Reshaping an antibody interface on a DUF892 domain protein

The surface covered by this antibody Fv was a largely helical face of a DUF892 domain-containing protein from Bradyrhizobium, where leucine, isoleucine and phenylalanine side chains lay among glutamates, histidines and basic residues. All structures and outcomes described here were computed, and none was verified by measurement.

Target sequence: MKDMQAHLERLRNEAEECELISKLATNATKKALFAKLAEHHRALVKEVEGAVASCSPSPSDDRVASEREGSPDA

Starting antibody: VH: QVQLQQSGPRLVRPSQTLSLTCAISGDSDEDLFYLWSWIRQSPSRGLEWLGRTYEFTSEVNKYAVSVESRITVNPDTSRNQFTLQLNSVTPEDTALYYCARSLVTVVTDPYFEYWGQGTLVTVSS VL: QSALTQPASVSGSPGQSITISCTGTSSDVGFGNYVHWYQQHPDKAPKVLLYEVSKRPSGVSSRFSGSKSGNTASLTISGLQAEDQADYHCQSGYFFSVRVFGGGTKLTVL

Folding the sequences together gives this model.
Amino acid sequence: MKDMQAHLERLRNEAEECELISKLATNATKKALFAKLAEHHRALVKEVEGAVASCSPSPSDDRVASEREGSPDA
Amino acid sequence: QVQLQQSGPRLVRPSQTLSLTCAISGDSDEDLFYLWSWIRQSPSRGLEWLGRTYEFTSEVNKYAVSVESRITVNPDTSRNQFTLQLNSVTPEDTALYYCARSLVTVVTDPYFEYWGQGTLVTVSS
Amino acid sequence: QSALTQPASVSGSPGQSITISCTGTSSDVGFGNYVHWYQQHPDKAPKVLLYEVSKRPSGVSSRFSGSKSGNTASLTISGLQAEDQADYHCQSGYFFSVRVFGGGTKLTVL
């Protein structure tokens, strides 16, 4: 549970950073890259929030992320 | 081919500021994002990540907790280079310092793909 | 100070396979976090050997492979060769968060 809460906070911070970087970038391709990264992280945040809510009595691992090639996935 | 060339003083007295520069040459795509990082290595600590900046802004820089009160990393996008400043150094800051670059993509976690040649900085009276 | 645990040294004979472990926590090696591996020959800068647990950059031999289970990542070197004698470092990370290195492993080829 503590590890899952720390992971959730990190995902929220990553999403916020991606949104800020998208606003700071002046190149359209760079703006779009970080906007897409923010969207991906926001989706992960929602999935982890749901898992934490349904598993609140136990500090079990969250399976929303997998060892898929390329990136963490919900 | 991408090269990272480091420069800066190799001897620094205690309490002074350690300053290093990393200049990046070779292929650069203005549509790609890079993270620019400093890493140091010592026999007692091994490799130690110090911090990083985006190549175009330092507004969301991140630093290792162990040095965050003393470190500044600044990008100079127009010269394709970045600096490390580490204030109030002690002999424990003696190390081989590296700069490194990581590519930012949607799907790949950044890793240190290109490294500078290393600069041995000695902190001694 | 390194947060990831690696054996200080490992050794093997030419032609053998060896494995180097990298153990952390669910917050650095576990969950959906990534582990990268770097090879460092004496007096040289580290060079990326594997990224994202098991992916090889162009030019890295298929003798190098990686895996992760729970909070432990593993680098396996098959068919050991003399030039594999080097230091090996693992490094954990997730996107733009802080990065953490292992203590490093010296591989000796006997």
């Amino acid at each position: 549970m503590k590890d899952m809460q720390a992971h959730l906070e990190r995902l929220r911070n990553e999403a916020e950073e991606c949104e800020l970087i998208s606003k700071l970038a002046t190149n359209a391709t760079k703006k779009a890259l970080f906007a897409k990264l923010a969207e991906h992280h926001r989706a992960l945040v929602k999935e982890v929030e749901g898992a934490v809510a349904s598993c609140s009595p136990s500090p079990s691992d969250d399976r929303v992320a997998s060892e898929r090639e390329g990136s963490p996935d919900a | 081919q991408v090269q990272l060339q480091q420069s800066g003083p190799r001897l620094v007295r205690p309490s002074q500021t350690l300053s290093l520069t990393c200049a990046i040459s070779g292929d650069s795509d203005e549509d790609l994002f890079y993270l620019w990082s400093w890493i140091r290595q010592s026999p007692s600590r091994g490799l130690e990540w110090l911090g990083r900046t985006y190549e175009f802004t330092s507004e969301v820089n991140k630093y290792a907790v162990s040095v965050e009160s003393r470190i500044t990393v600044n990008p100079d996008t127009s010269r394709n280079q970045f600096t490390l400043q580490l204030n109030s150094v002690t002999p424990e800051d003696t190390a081989l310092y590296y700069c490194a670059r990581s590519l930012v993509t949607v799907v790949t976690d950044p890793y240190f793909e290109y490294w500078g040649q290393g600069t041995l900085v000695t902190v001694s009276s | 100070q390194s947060a990831l645990t690696q054996p200080a040294s490992v050794s093997g004979s030419p032609g053998q396979s060896i494995t180097i472990s990298c153990t952390g926590t669910s917050s650095d090696v576990g969950f959906g976090n990534y582990v990268h591996w770097y090879q460092q020959h004496p007096d040289k800068a580290p060079k990326v050997l594997l990224y994202e647990v098991s992916k090889r950059p162009s030019g890295v031999s298929s003798r190098f492979s990686g895996s992760k289970s729970g909070n432990t990542a593993s680098l396996t070197i098959s068919g050991l060769q003399a030039e594999d004698q080097a230091d090996y470092h693992c490094q954990s990370g997730y996107f733009f968060s802080v990065r953490v290195f292992g203590g490093g492993t010296k591989l000796t080829v006997l």

Residues are numbered sequentially along each chain, not by an antibody convention. Each step altered the reference, meaning the best design up to that point, and was compared with it.

In step 1, the model suggested that changing heavy-chain Glu30 to Asp and Asp31 to Ile lowered affinity. In CDR-H1, Asp31 had hydrogen-bonded to target Asn27 and rested against Thr29, while Glu30 only grazed the target. Isoleucine cannot make that side-chain bond, a possible cause, although the variant could not be placed reliably.

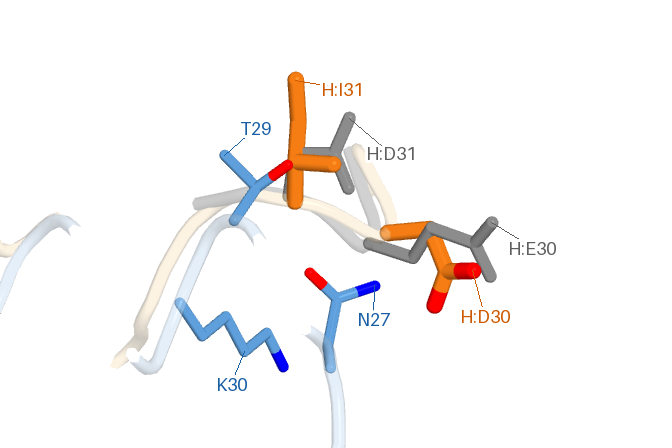
Heavy-chain Glu30 to Asp and Asp31 to Ile, with old side chains gray, new ones orange, and target Asn27, Thr29 and Lys30 blue. These views use one predicted model apiece and draw its polar contacts as dashes; only those that persist from model to model count as bonds in the text.

Step 2, heavy-chain Glu30 to Lys and Tyr54 to Lys, gave a predicted loss of affinity. Tyr54 in CDR-H2 had hydrogen-bonded to target Glu17 and covered Ile21 and Phe34. Lysine might pair with the glutamate but would presumably replace the ring poorly. No dependable structure emerged to check this.

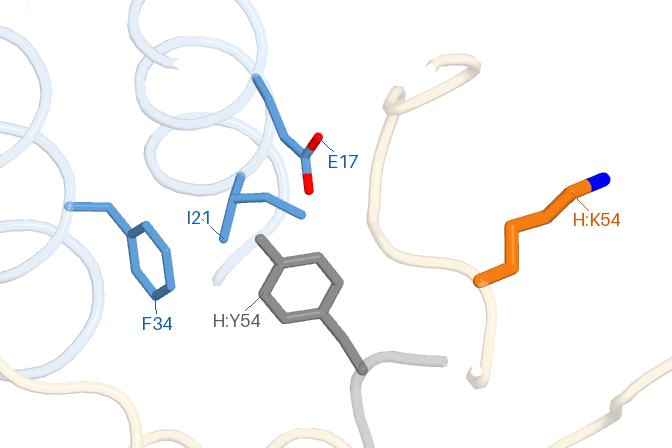
Heavy-chain Tyr54 to Lys, overlaid on the reference pose beside target Glu17, Ile21 and Phe34.

The step 3 variant, heavy-chain Val60 to Pro with light-chain Phe96 to Thr, was predicted to bind far less strongly. Val60 in CDR-H2 had touched target Glu17, Leu20 and Ile21, and Phe96 in CDR-L3 had nestled against target Glu14, Cys18, Phe34 and Leu37. The new pose was uncertain, but proline may have distorted its loop, or threonine may have been too small and polar.

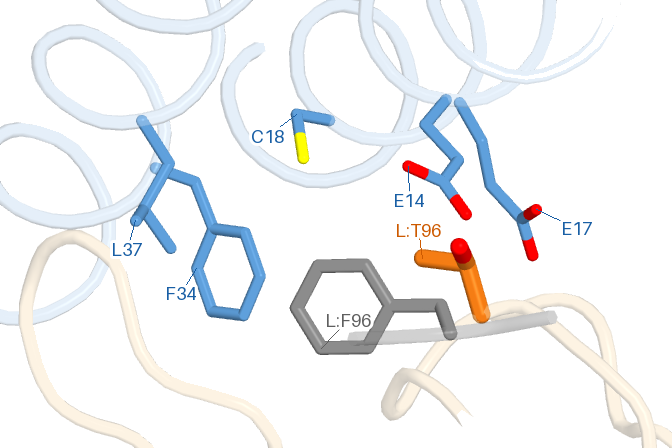
Light-chain Phe96 to Thr near target Glu14, Cys18, Phe34 and Leu37.

Applied to the reference in step 4, heavy-chain Asp31 to Tyr and light-chain Tyr94 to Phe disfavored binding in the model. Tyr94 in CDR-L3 had lain along target Arg10, Leu11 and Glu14 and hydrogen-bonded to His41. Each change removed a group used in a hydrogen bond, so either could have been responsible.

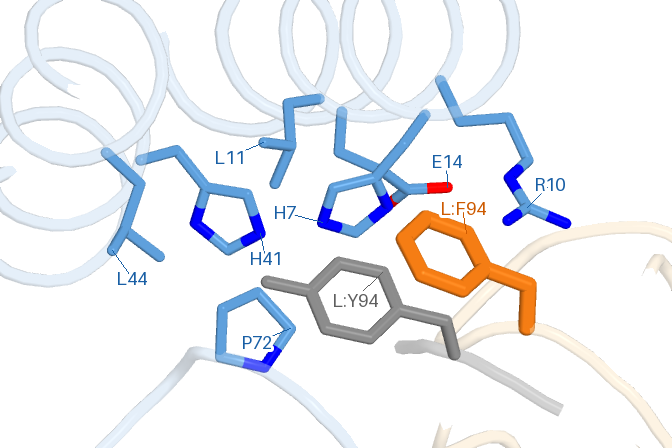
Light-chain Tyr94 to Phe near target Arg10, Leu11, Glu14 and His41.

After step 5, heavy-chain Phe33 to Gln and light-chain Phe31 to His, the modelled interface was much less stable. Phe33 in CDR-H1 had sat among target Ile21, Lys30, Leu33 and Phe34, and Phe31 in CDR-L1 against target Asp3 and Met4. Polar replacements probably suited the hydrophobic neighbors poorly, though their placement was unresolved.

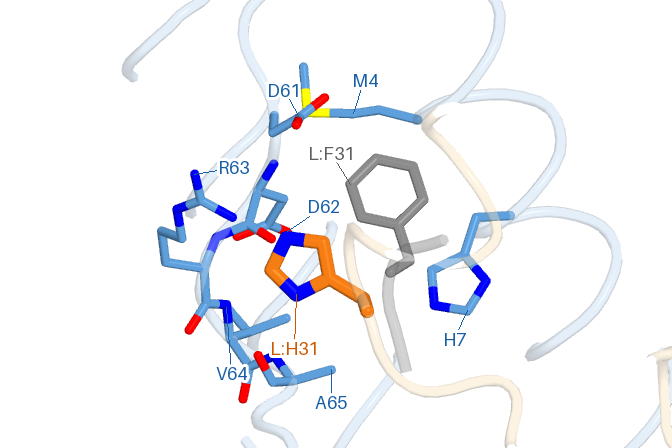
Light-chain Phe31 to His, overlaid on the reference pose beside target Met4 and His7.

In step 6, light-chain Gly32 to Ile and Ser97 to Trp were predicted to weaken binding. Gly32 had no consistent target partner, whereas Ser97 had made backbone and side-chain hydrogen bonds with target Glu14. Tryptophan lacks the hydroxyl and may have crowded the site, but no trustworthy pose was found. The starting design remained the reference.

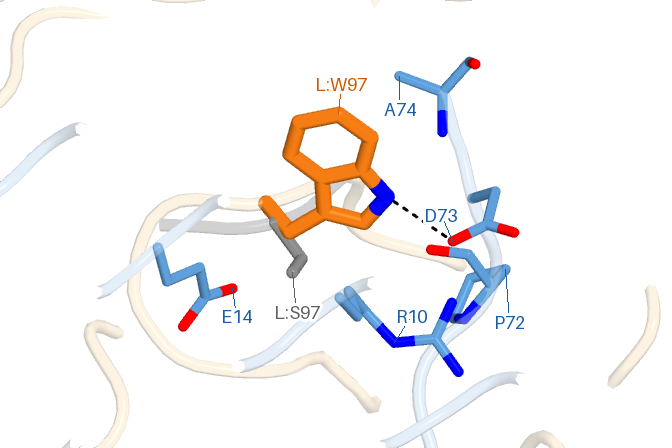
Light-chain Ser97 to Trp near target Arg10 and Glu14.

In step 7, the model suggested that heavy-chain Val60 to Gly and light-chain Phe96 to Leu raised affinity, and both were carried forward. Gly60 gave up most of valine's packing. Leu96 kept a backbone hydrogen bond with target Glu14 and leaned on Glu17, while light-chain Phe95 took over packing against target Glu14 and Cys18. Heavy-chain Arg52 and Lys62 lost their salt bridges to target Glu17. A smaller but still hydrophobic residue at position 96 may have let its neighbor settle, although the changes were not tested separately.

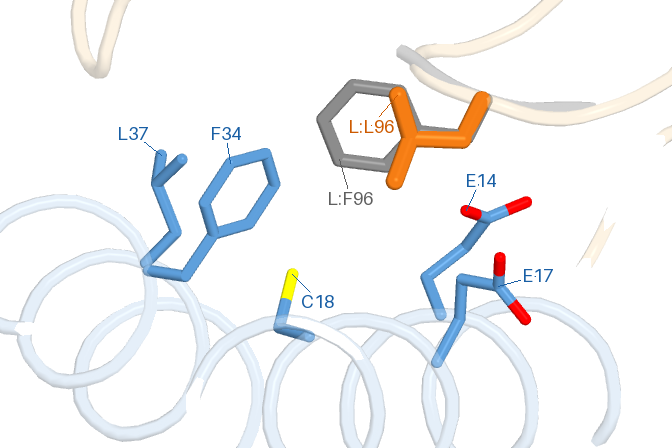
Light-chain Phe96 to Leu near target Glu14, Glu17, Cys18, Phe34 and Leu37.

Step 8, heavy-chain Glu30 to Gln and Arg52 to Leu, brought a large predicted loss of affinity. Gln30 gained backbone hydrogen bonds with target Asn27 and Lys30, while Leu52 in CDR-H2 found no lasting partner. The antibody shifted, breaking the hydrogen bonds of light-chain Tyr94 to target His41 and light-chain Leu96 to target Glu14. These distant losses may have outweighed the local gain.

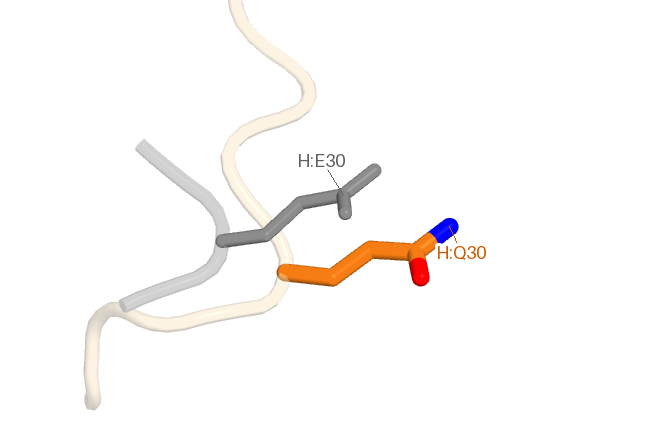
Heavy-chain Glu30 to Gln, with no target residue near enough to draw.

The step 9 variant, heavy-chain Phe33 to Tyr and Arg52 to Glu, was computed to bind much less strongly. Its pose was unsettled. Tyrosine would bring a hydroxyl toward target Phe34, and glutamate would put a like charge near target Glu17, both plausible penalties.

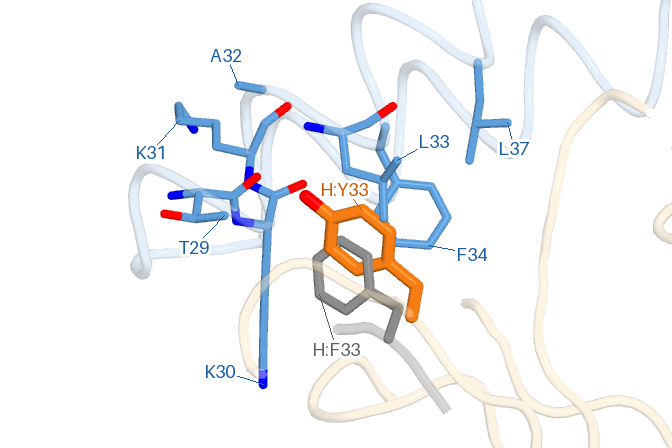
Heavy-chain Phe33 to Tyr, overlaid on the reference pose beside target Lys30, Leu33 and Phe34.

Applied to the reference in step 10, heavy-chain Phe33 to Trp and light-chain Tyr94 to Lys strongly disfavored predicted binding. Tryptophan may have been too bulky beside target Lys30 and Phe34, and lysine would have replaced a packed ring with a positive charge near target Arg10. Without a reliable pose, neither explanation could be confirmed.

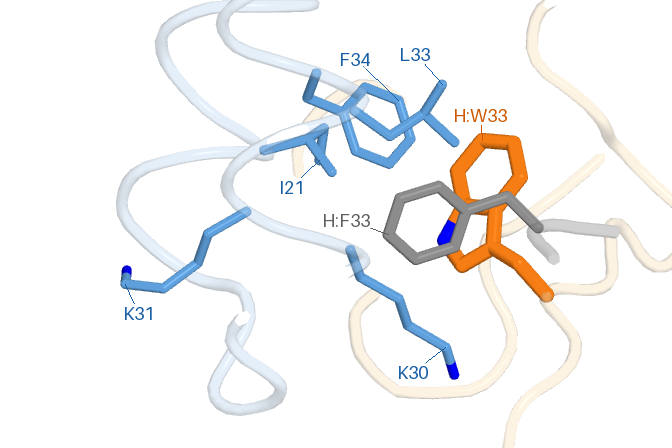
Heavy-chain Phe33 to Trp near target Ile21, Lys30, Leu33 and Phe34.

After step 11, heavy-chain Asp31 to Leu and Gly60 to Asp, the interface was predicted to be far less stable. Asp31 had rested on target Thr29, and Gly60 had just reached target Glu17. Repulsion between the new aspartate and that glutamate was one possible cause, though the variant's contacts remained unknown.

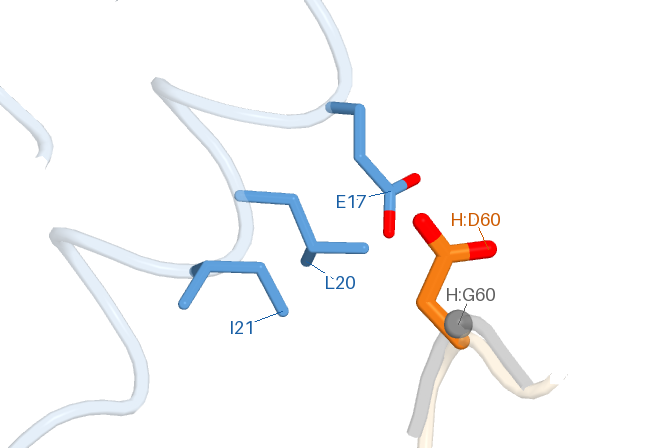
Heavy-chain Gly60 to Asp, overlaid on the reference pose beside target Glu17, Leu20 and Ile21.

For step 12, heavy-chain Phe56 to Arg and Val104 to Ile, the prediction was greatly weakened binding. Phe56 in CDR-H2 had covered target Ile21 and Ala25, whereas Val104 in CDR-H3 only brushed target Leu33 and Leu37. No clear pose resulted, but a charged group seemed ill suited to the nonpolar patch beneath the ring.

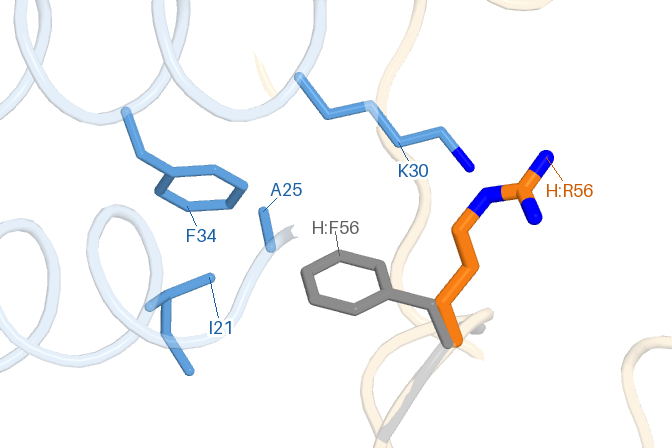
Heavy-chain Phe56 to Arg, overlaid on the reference pose beside target Ile21 and Ala25.

In step 13, the model suggested that heavy-chain Val106 to Ile and light-chain Val98 to Pro increased affinity, and this variant became the reference. Val106 in CDR-H3 had touched target Leu37, and the longer isoleucine also reached target Lys36 and His40. Pro98, like the valine before it, made no steady contact, and light-chain Ser27 lost a backbone hydrogen bond with target Arg10. Broader packing was a likely benefit, although proline may also have helped by stiffening CDR-L3.

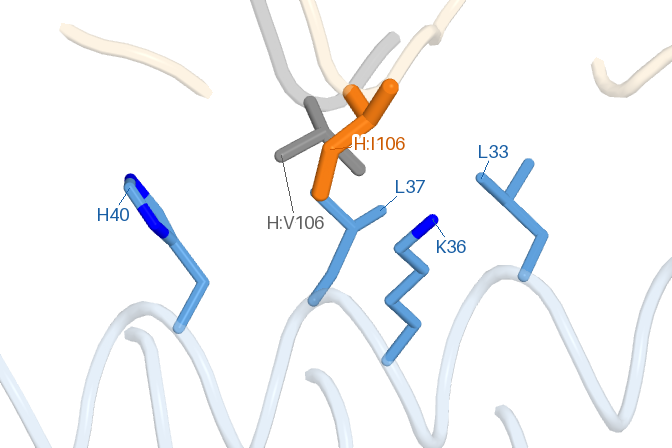
Heavy-chain Val106 to Ile near target Leu33, Lys36, Leu37 and His40.

Step 14, heavy-chain Phe33 to Leu and light-chain Tyr94 to Trp, produced a computed loss of affinity. Leu33 of the heavy chain kept target Phe34 but let go of target Ile21, Lys30 and Leu33. Trp94 packed only against target Arg10 and lacked the bond to His41. Heavy-chain Arg52 and Lys62 regained their salt bridges to target Glu17, apparently without making up the deficit.

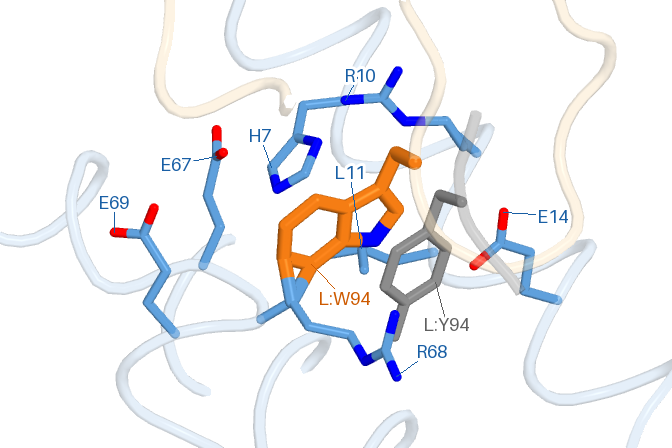
Light-chain Tyr94 to Trp near target His7, Arg10, Leu11 and Glu14.

The step 15 variant, heavy-chain Glu30 to Thr with light-chain Phe31 to Ile, was predicted to bind more strongly and replaced the reference. Thr30 made a backbone hydrogen bond with target Lys30, which glutamate had only skirted. Phe31 had lain against target Asp3, Met4 and His7, whereas Ile31 merely grazed target Met4, His7 and Arg10. The new bond may have helped, but the contacts showed no advantage for isoleucine.

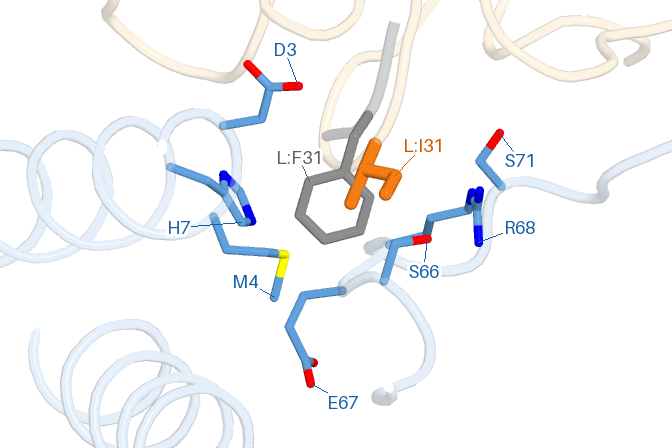
Light-chain Phe31 to Ile near target Asp3, Met4 and His7.

Applied to the reference in step 16, heavy-chain Glu55 to Trp and light-chain Phe95 to Lys sharply disfavored modelled binding. Glu55 in CDR-H2 had formed a salt bridge with target Lys30, and Phe95 had spanned target Glu14, Cys18, Leu37 and His41. The variant had no convincing pose, perhaps because it both lost an ion pair and put a charge in a closely packed site.

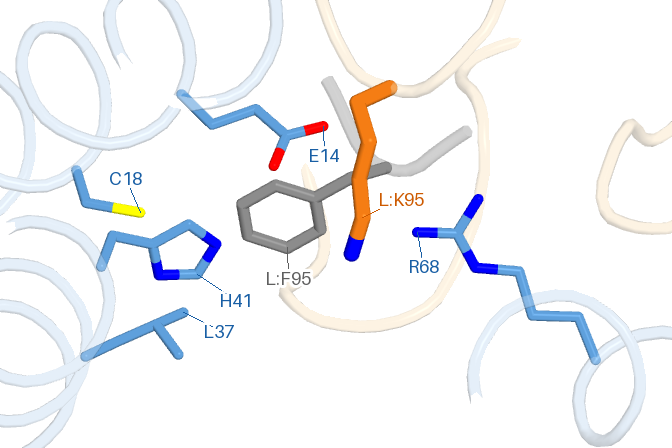
Light-chain Phe95 to Lys near target Glu14, Cys18, Leu37 and His41.

After step 17, heavy-chain Leu32 to Pro and light-chain Tyr94 to Phe, the computed interface was much less stable. Phe94 retained most of its packing but lost target His41, having no hydroxyl to bond with it. Pro32, like leucine, scarcely met target Lys30, yet nearby heavy-chain Thr30 lost its backbone bond to that residue, suggesting a disturbed CDR-H1. Light-chain Phe95 also slipped off target Cys18.

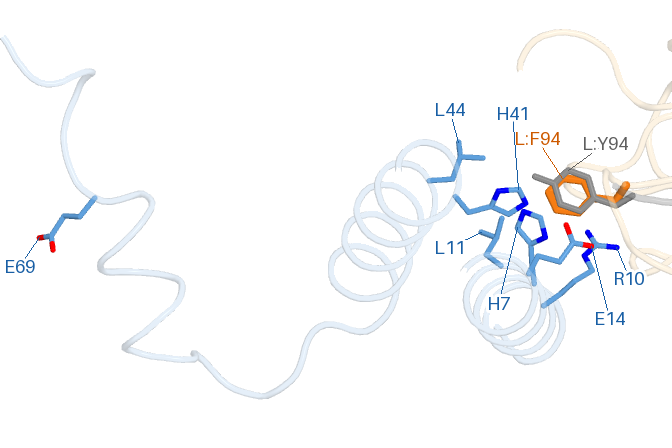
Light-chain Tyr94 to Phe near target His7, Arg10, Leu11, Glu14 and His41.

In step 18, heavy-chain Phe56 to Tyr and light-chain Ile31 to Phe were predicted to weaken binding greatly. Phe56 had covered target Ile21, Leu24 and Ala25, but tyrosine retained only Ala25, perhaps because its hydroxyl fitted this nonpolar patch poorly. The restored Phe31 did not recover its former contacts, so either change could have contributed.

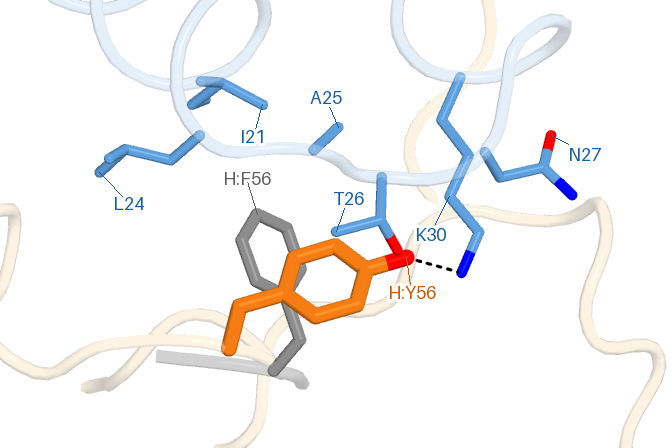
Heavy-chain Phe56 to Tyr near target Ile21, Leu24 and Ala25.

The best design overall came from step 15, with a confidently modelled interface and far better predicted binding than the start. It combined heavy-chain Glu30 to Thr, Val60 to Gly and Val106 to Ile with light-chain Phe31 to Ile, Phe96 to Leu and Val98 to Pro.

Final antibody: VH: QVQLQQSGPRLVRPSQTLSLTCAISGDSDTDLFYLWSWIRQSPSRGLEWLGRTYEFTSEGNKYAVSVESRITVNPDTSRNQFTLQLNSVTPEDTALYYCARSLVTIVTDPYFEYWGQGTLVTVSS VL: QSALTQPASVSGSPGQSITISCTGTSSDVGIGNYVHWYQQHPDKAPKVLLYEVSKRPSGVSSRFSGSKSGNTASLTISGLQAEDQADYHCQSGYFLSPRVFGGGTKLTVL

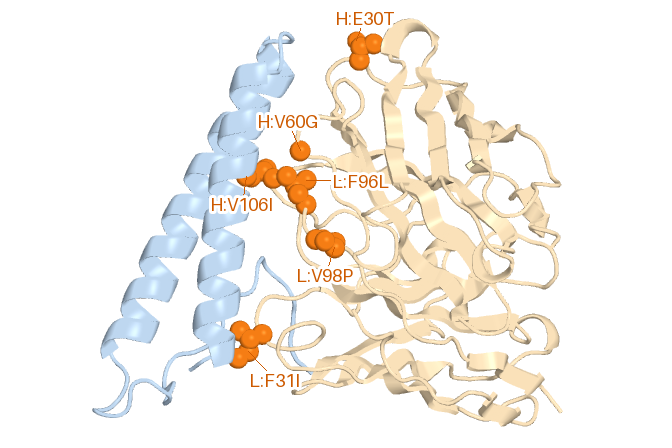
The whole final complex, with the target pale blue, the antibody pale orange and side chains that differ from the start as orange spheres.

Because changes came in pairs, preferences at single positions remained inferences. In the heavy chain, the predictions favored phenylalanine at positions 33 and 56, over the hydrophobic patch formed by target Ile21, Leu24, Ala25 and Phe34, and isoleucine at 106, against target Lys36, Leu37 and His40. Around these they favored heavy-chain Tyr54 bonded to target Glu17, heavy-chain Thr30 and Glu55 engaging target Lys30, and glycine at heavy-chain position 60.

In the light chain, they favored Tyr94 with its hydroxyl toward target His41, an aromatic Phe95 beside a smaller hydrophobic Leu96, and a compact Ser97 bonded to target Glu14. They disfavored charged or more polar replacements for the packing rings, resizing heavy-chain Phe33 or light-chain Tyr94, and new acidic residues near target Glu17. Salt bridges to that glutamate appeared dispensable, and the predictions did not favor regaining them at the expense of close packing.